# Side-chain recognition in a minibinder for B1L550

The target is the protein with UniProt accession B1L550.

Target sequence: MRLPEELLERARDIHSEAPSHRIKLDRVGSFGLKVPVEFKGFLLLAEADVWVSLPEGRRGVDLSRQVEAIYELSNPPKDPFSLCREAAISLLEKLNYADSSGVSIRFDAPLQDGESLKYYGVEISSIASDEIINKIRVEILGMTACPCTAELIRAYKSSEIAATHTQRSLGILEVSTKAEHPDPDKLASIIERAMSSPLRTYTKRPDEGGLVIRSLSNARLAEDVVREMIHLFLEEFGHLPEDTHILAAVRSMESVHMHDIYAERSFSLDEIRKEISSH

Starting binder sequence: GEIRVTVEIEKDGKRIRFLYRFTSPEELEKALKEIERIIRMKGADRVRIIVEASSEEEARRLADKLRELAERLGYDEIEVRREGNRFVVTAERE

Computed backbone of the complex, before any changes:
């Protein structure tokens, strides 16, 4: 049932009124929207959140316009990074009382793995005001091999036996920058290269043996995985603005423990360069 | 080379600024398409784009592409000028 449009002339516009308590709000939005995106030829289902700031003198947000802003741009499906940035700008245009807007988009990104695919987690956001701040978080699993146990076993058998425990580890890179979002595949590659070896969707026994040997030859502490991620990140993305902020982390699901190990470092590009140059 | 592009868009006295940083020219065409879409969506009265590249010749070629983009978007007054080691493209319409 559709109500007559003439009623709009008789009804109060609740949203445009002043509120009883004149308090600005930082984020008023629509969360958990389903949006289609196109990524490297794949049509993916993504989840999005959209929001705007609300000034102290305005009672409510036109929530249907928020949803309209992102859905207009998502049909036909397109690149999620452009969608994210453009939707943030569109929100400010459509909701001109707002001082800032935000969009986040989450999806699982496909990555070629031999004749198969594997997936890694991506979450991006764009916050728009008189500038745009873009954030990306990439999460991908890899294999780590413990160097401490490897050394102990080598000492026990005079280096005739190469063995240690291996486990899945979740690597995390999160980047916040005023430039466009970094390529998620490059971030995922940095994480995998920092690990002892990548994980595969599928292997046959000769290939599996090679993967294990690779991981043993490249045994690394979780702390050193994080350090390697930072080193590789600086090689690839050192050109980003100096106030770009990065978080590098590993959560290792240690196969010999009932609990996980975690290592993390956050920094700005300016900060880490000064730290490295002082040594 | 590094390519730096700063875009400032103004409509009705409100301004928004966003940045691009590339290390390869392949990313350039994607960025130009995005810039064009944003300018069309915003309907800007004034656009100012600052371009810096590893060589003056590359920066000038990019600035020329941005001038052509502004012409396609229907801007009345377009100026390309050098400011030190970078180029500035300014486009205005009523």
């Amino acid at each position: 049932m559709r109500l007559p449009e003439e009623l709009l002339e008789r009804a109060r516009d609740i949203h445009s009124e002043a509120p009883s308590h004149r308090i600005k709000l930082d984020r008023v939005g629509s969360f958990g929207l389903k949006v289609p995106v196109e990524f490297k030829g794949f049509l993916l289902l993504a989840e999005a959140d959209v929001w705007v700031s609300l000034p102290e003198g305005r009672r409510g947000v036109d929530l249907s316009r928020q949803v309209e802003a992102i859905y207009e741009l998502s049909n036909p499906p397109k690149d999620p990074f452009s969608l994210c940035r453009e939707a943030a700008i569109s929100l400010l245009e459509k909701l001109n009382y707002a001082d800032s807007s935000g969009v986040s988009i989450r999806f699982d990104a496909p990555l070629q793995d031999g004749e198969s695919l594997k997936y890694y987690g991506v979450e991006i956001s764009s916050i728009a005001s008189d500038e745009i701040i873009n954030k990306i978080r990439v999460e991908i699993l890899g294999m780590t091999a413990c160097p401490c146990t490897a050394e102990l076993i080598r000492a026990y058998k005079s280096s005739e036996i190469a063995a240690t425990h291996t486990q899945r580890s979740l690597g995390i890179l999160e980047v916040s920058t005023k430039a466009e979002h970094p390529d998620p595949d490059k971030l995922a590659s940095i994480i995998e290269r920092a690990m002892s070896s990548p994980l595969r969707t599928y292997t046959k026994r000769p290939d599996e043996g090679g993967l294990v040997i690779r991981s043993l030859s490249n045994a690394r502490l979780a702390e050193d995985v994080v350090r390697e991620m930072i080193h590789l990140f600086l090689e690839e993305f050192g050109h980003l603005p100096e106030d770009t902020h990065i978080l590098a982390a590993v959560r290792s699901m240690e196969s010999v423990h009932m609990h996980d190990i975690y290592a993390e470092r956050s920094f700005s590009l300016d900060e880490i360069r000064k730290e490295i140059s002082s040594h | 080379g590094e390519i730096r592009v700063t875009v400032e868009i103004e409509k009705d006295g409100k301004r928004i600024r966003f940045l691009y940083r590339f290390t390869s020219p392949e990313e350039l065409e994607k960025a130009l398409k995005e810039i064009e879409r944003i300018i069309r969506m915003k309907g800007a009265d004034r656009v100012r784009i600052i371009v810096e590249a590893s060589s003056e010749e590359e920066a000038r070629r990019l600035a020329d592409k941005l001038r052509e983009l502004a012409e396609r978007l229907g801007y009345d007054e377009i100026e390309v000028r050098r400011e030190g080691n970078r180029f500035v493209v300014t486009a205005e319409r009523e």

All structures and binding effects described here are inferred by computation, not observed in experiments.

## 1. p.Arg21Val

Arg21, on the binder's second strand, lies against target Ala179 and Pro241, and its backbone hydrogen-bonds to target Glu180. Valine is predicted to leave binding about the same, so the starting design remains the running best.

Val21 keeps the backbone bond and touches target Ala179 and His239, suggesting that a long, charged side chain is dispensable here.

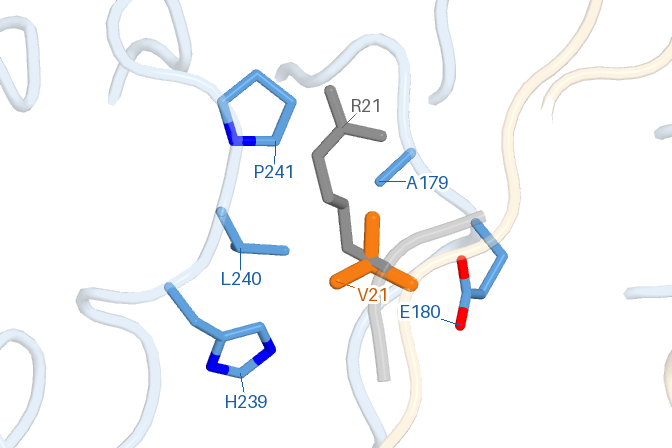
Binder p.Arg21Val, with the old side chain gray, the new one orange, and target residues including Ala179, Glu180 and His239 blue. Each close-up shows one of several predicted models, with close polar atoms joined by dashes; the text goes by what most predictions agree on, which may be fewer bonds.

## 2. p.Glu34Asp and p.Met41His

On the binder's first helix, Glu34 hydrogen-bonds to target Ser82 and forms a salt bridge with target Arg85, while Met41 contacts target Glu86, Ile89 and Ser90. The variant scores far below the running best and is dropped.

No reliable binding arrangement emerges. The shorter aspartate may not reach its partners, or histidine may fit poorly where flexible methionine sat; their effects cannot be separated.

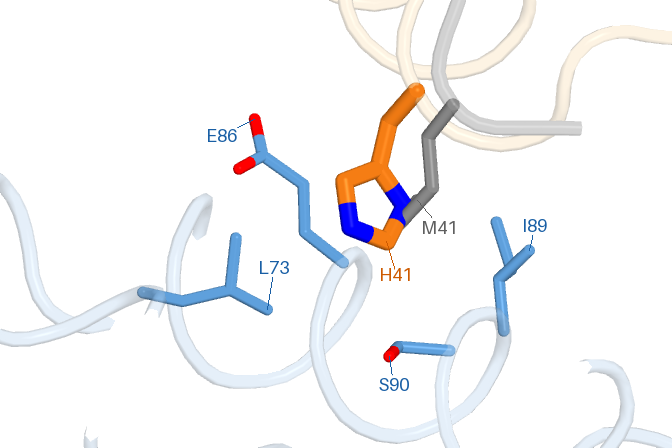
Binder p.Met41His with target Leu73, Glu86, Ile89 and Ser90.

## 3. p.Lys14Arg

Lys14, on the binder's second strand, donates a hydrogen bond to the backbone of target Asn96. The mutation is predicted to be harmless, without clear benefit, and is not kept.

Arginine's broad guanidinium group reaches the backbones of target Leu92, Asn96 and Ala98. Binder Lys11, however, loses its salt bridge to target Glu93, possibly offsetting the gain.

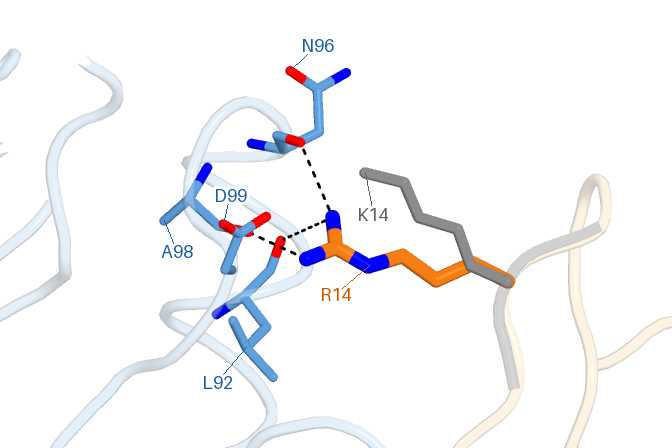
Binder p.Lys14Arg with target Leu92, Asn96 and Ala98.

## 4. p.Met41Arg and p.Lys42Phe

In the binder's first helix, Met41 rests on target Glu86, Ile89 and Ser90, and Lys42 pairs with target Glu93. Together the mutations are predicted to boost binding greatly, and the variant becomes the running best.

Arg41 forms a salt bridge with target Glu72 and leans on target Leu73, while Phe42 covers target Ile89 and Glu93. Binder Ile16 also gains contact with target Leu92. A new charge pair and more buried nonpolar surface plausibly outweigh the lost lysine bridge, though neither mutation is tested alone.

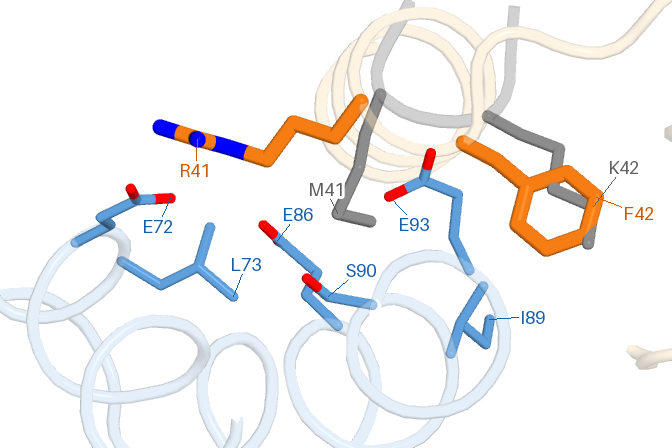
Binder p.Met41Arg and p.Lys42Phe with target Glu72, Leu73, Ile89 and Glu93.

## 5. p.Arg17Asp and p.Arg21Ile

Along the binder's second strand, Arg17 pairs backbone to backbone with target Asp130 and Ile132, and Arg21 touches target Ala179 and Pro241. Predicted binding hardly changes, and neither mutation is retained.

Asp17 preserves the main-chain bonds, which probably explains why charge reversal is tolerated. Ile21 fits against target Ala179, His239 and Pro241.

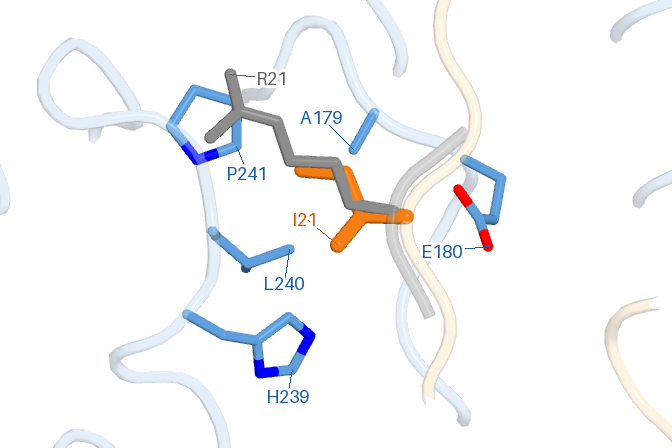
Binder p.Arg21Ile with target Ala179, His239 and Pro241.

## 6. p.Arg21Val and p.Lys33Glu

Binder Arg21 meets target Ala179 and Pro241, whereas Lys33, on the binder's first helix, has no lasting target contact. The variant scores about level with the running best, which stands.

Val21 again touches target Ala179 and His239. Glu33 finds no partner, so its charge seems to matter little.

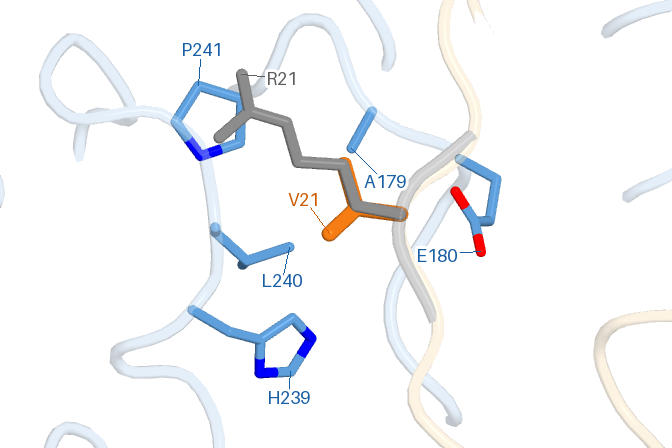
Binder p.Arg21Val with target Ala179, Glu180 and His239.

## 7. p.Lys14Arg and p.Ser24Asp

Binder Lys14 now hydrogen-bonds to the backbones of target Asn96 and Ala98; Ser24, in a binder loop, makes no persistent target contact. This pair is predicted to improve binding, and both mutations enter the running best.

Arg14 keeps those bonds and lies against target Leu92, while binder Leu19 gains contact with target Ala179. Asp24 remains unengaged. The added packing may help, but arginine alone was neutral in an earlier background, so the benefit cannot be assigned to it.

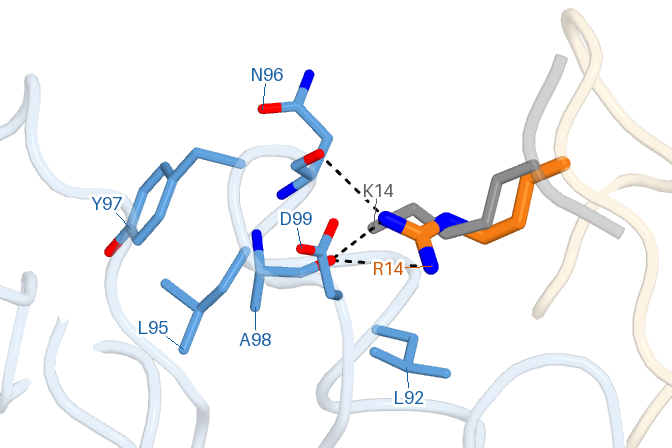
Binder p.Lys14Arg with target Leu92, Asn96 and Ala98.

## 8. p.Arg41Leu and p.Val47Ile

In the current model, binder Arg41 rests on target Leu73, while Val47, on the binder's third strand, has no steady partner. The mutations are predicted to diminish binding slightly and are set aside.

Leu41 touches target Leu73 and Glu86, and Ile47 stays out of the interface. A positive side chain may suit this acidic neighborhood better, although an effect of Ile47 on the binder's fold cannot be excluded.

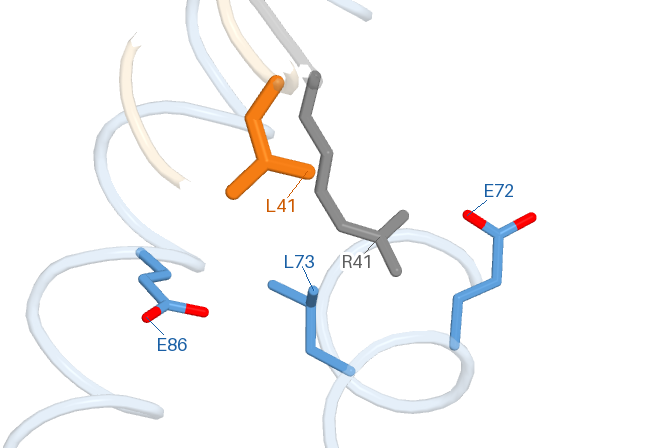
Binder p.Arg41Leu with target Glu72, Leu73 and Glu86.

## 9. p.Arg21Val

Binder Arg21 now contacts target Ala179 and Pro241, with hydrogen bonds to target Glu180 and His239. Valine is predicted to be neutral, and arginine stays.

Val21 retains the bond to Glu180 and touches Ala179 and His239. Binder Arg4 picks up a hydrogen bond to the His239 backbone, perhaps compensating for the one lost.

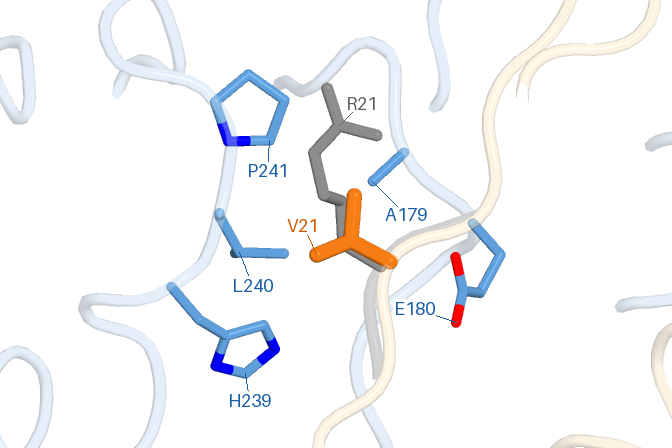
Binder p.Arg21Val with target Ala179, Glu180, His239 and Pro241.

## 10. p.Arg4Lys, p.Val5Ile and p.Lys33Glu

Arg4 and Val5 lie on the binder's first strand and Lys33 on its first helix; none consistently touches the target. Binding is predicted to be essentially unchanged, and the variant is not adopted.

The replacements also make no lasting contact, the likely reason they matter so little.

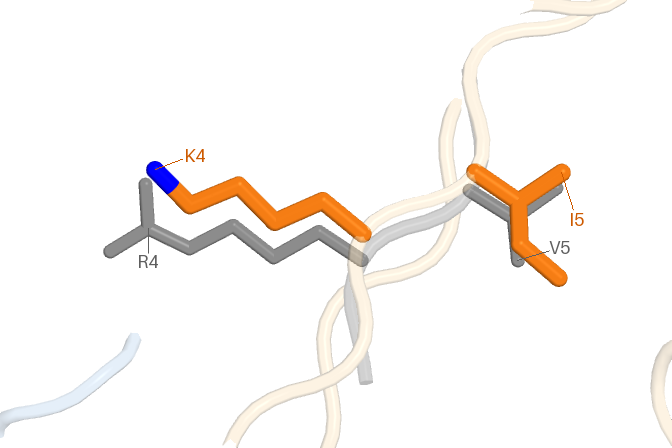
Binder p.Arg4Lys and p.Val5Ile, with no target residue near enough to draw.

## 11. p.Ile16Tyr

Ile16, on the binder's second strand, nestles against target Leu92 and Ile132. Tyrosine is predicted to impair binding severely and is discarded.

The binder can no longer be placed on the target with confidence. This hydrophobic patch probably accommodates a compact aliphatic group but not a large ring with a polar hydroxyl.

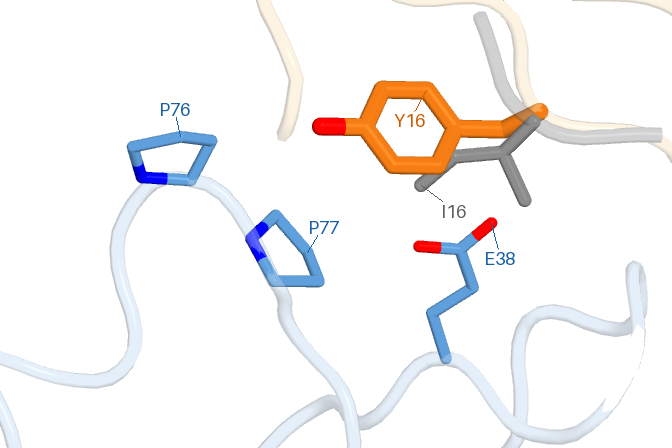
Binder p.Ile16Tyr, with the old binder superimposed on the variant, and target Glu38, Pro76 and Pro77.

## 12. p.Glu27Lys

Glu27, on the binder's first helix, currently has no stable target contact. The lysine variant scores slightly above the running best and replaces it.

Lys27 sits near target Lys186, a like charge, and binder Lys30 gains packing against target Asp79. These contacts do not clearly explain the small gain.

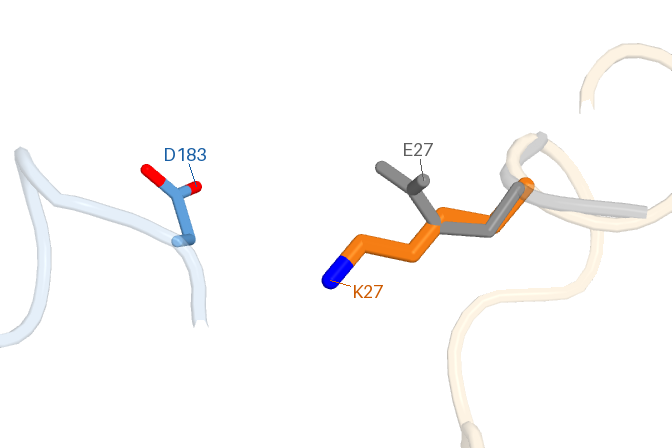
Binder p.Glu27Lys with target Asp183.

## 13. p.Leu19Met, p.Arg21Val and p.Ala31Tyr

On the binder's second strand, Leu19 touches target Lys178 and Ala179, and Arg21 meets target His239 and Pro241; both bond to target Glu180 through their backbones. Ala31, on the binder's first helix, lacks a steady partner. The combination is predicted to make little difference and is not carried forward.

Met19 extends to target Pro241, Val21 touches target Ala179 and His239, and Tyr31 lies against target Glu180. Binder Lys30 and Arg37 lose packing against target Asp79 and Glu86, respectively, so gains and losses may cancel.

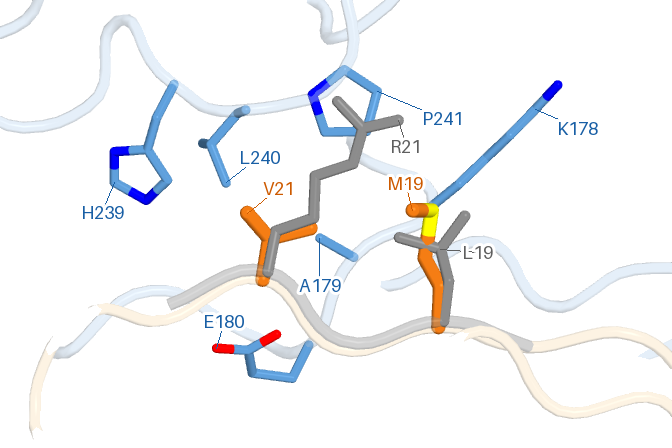
Binder p.Leu19Met and p.Arg21Val with target Lys178, Ala179, His239 and Pro241.

## 14. p.Phe22Ile, p.Ala31Tyr and p.Arg81Thr

Phe22, on the binder's second strand, only grazes target Glu180 and His239. Binder Ala31 and Arg81, the latter on the fourth strand, make no lasting target contact. The set is predicted to be helpful and joins the running best.

Ile22 brushes target Glu180, Tyr31 rests against it, and Thr81 remains unengaged. Binder Lys27 exchanges its proximity to target Lys186 for a salt bridge with target Asp183, which may underlie the gain. No single mutation can be credited, especially as Tyr31 also appeared in a neutral variant.

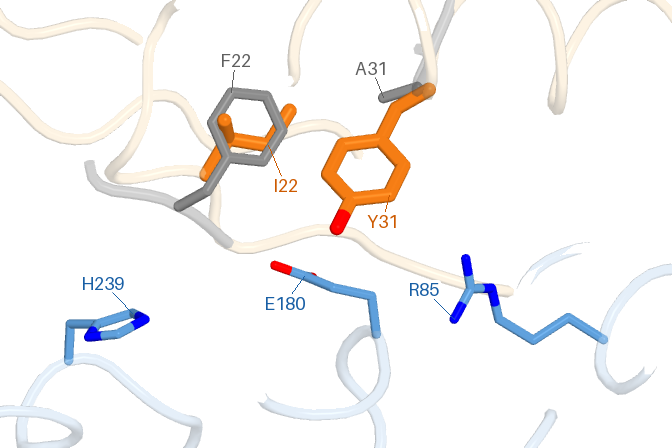
Binder p.Phe22Ile and p.Ala31Tyr with target Arg85, Glu180 and His239.

## The final design

Variant 14 is the overall best, with predicted binding far above that of the start. It carries p.Lys14Arg, p.Phe22Ile, p.Ser24Asp, p.Glu27Lys, p.Ala31Tyr, p.Met41Arg, p.Lys42Phe and p.Arg81Thr.

Final binder sequence: GEIRVTVEIEKDGRRIRFLYRITDPEKLEKYLKEIERIIRRFGADRVRIIVEASSEEEARRLADKLRELAERLGYDEIEVTREGNRFVVTAERE

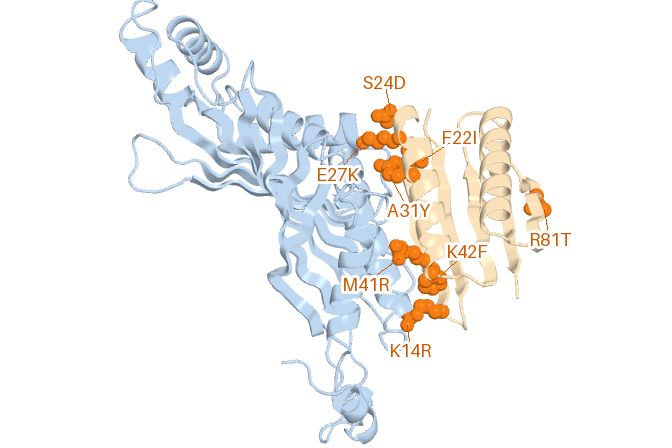
The final complex, with the target pale blue, the binder pale orange and the mutated side chains as orange spheres.

## What this target wants

The predictions favor a binder strand whose backbone bonds to target Asp130, Ile132 and Glu180, with a compact hydrophobic residue at binder position 16 against target Leu92 and Ile132. Arginine at binder position 14 suits the backbone of target Asn96 and Ala98. Binder positions 17 and 21 tolerate the substitutions tried.

On the binder's helix, the largest predicted gain comes from combining Arg41, beside target Glu72 and Leu73, with aromatic Phe42 over target Ile89, which binder Ile38 also contacts. The favored design places binder Tyr31 against target Glu180 and matches charges: binder Lys27, Lys30, Glu34 and Arg37 pair with target Asp183, Asp79, Arg85 and Glu86, respectively.

In the binder, the predictions argue strongly against Tyr16 and against Asp34 combined with His41, and mildly against Leu41 combined with Ile47.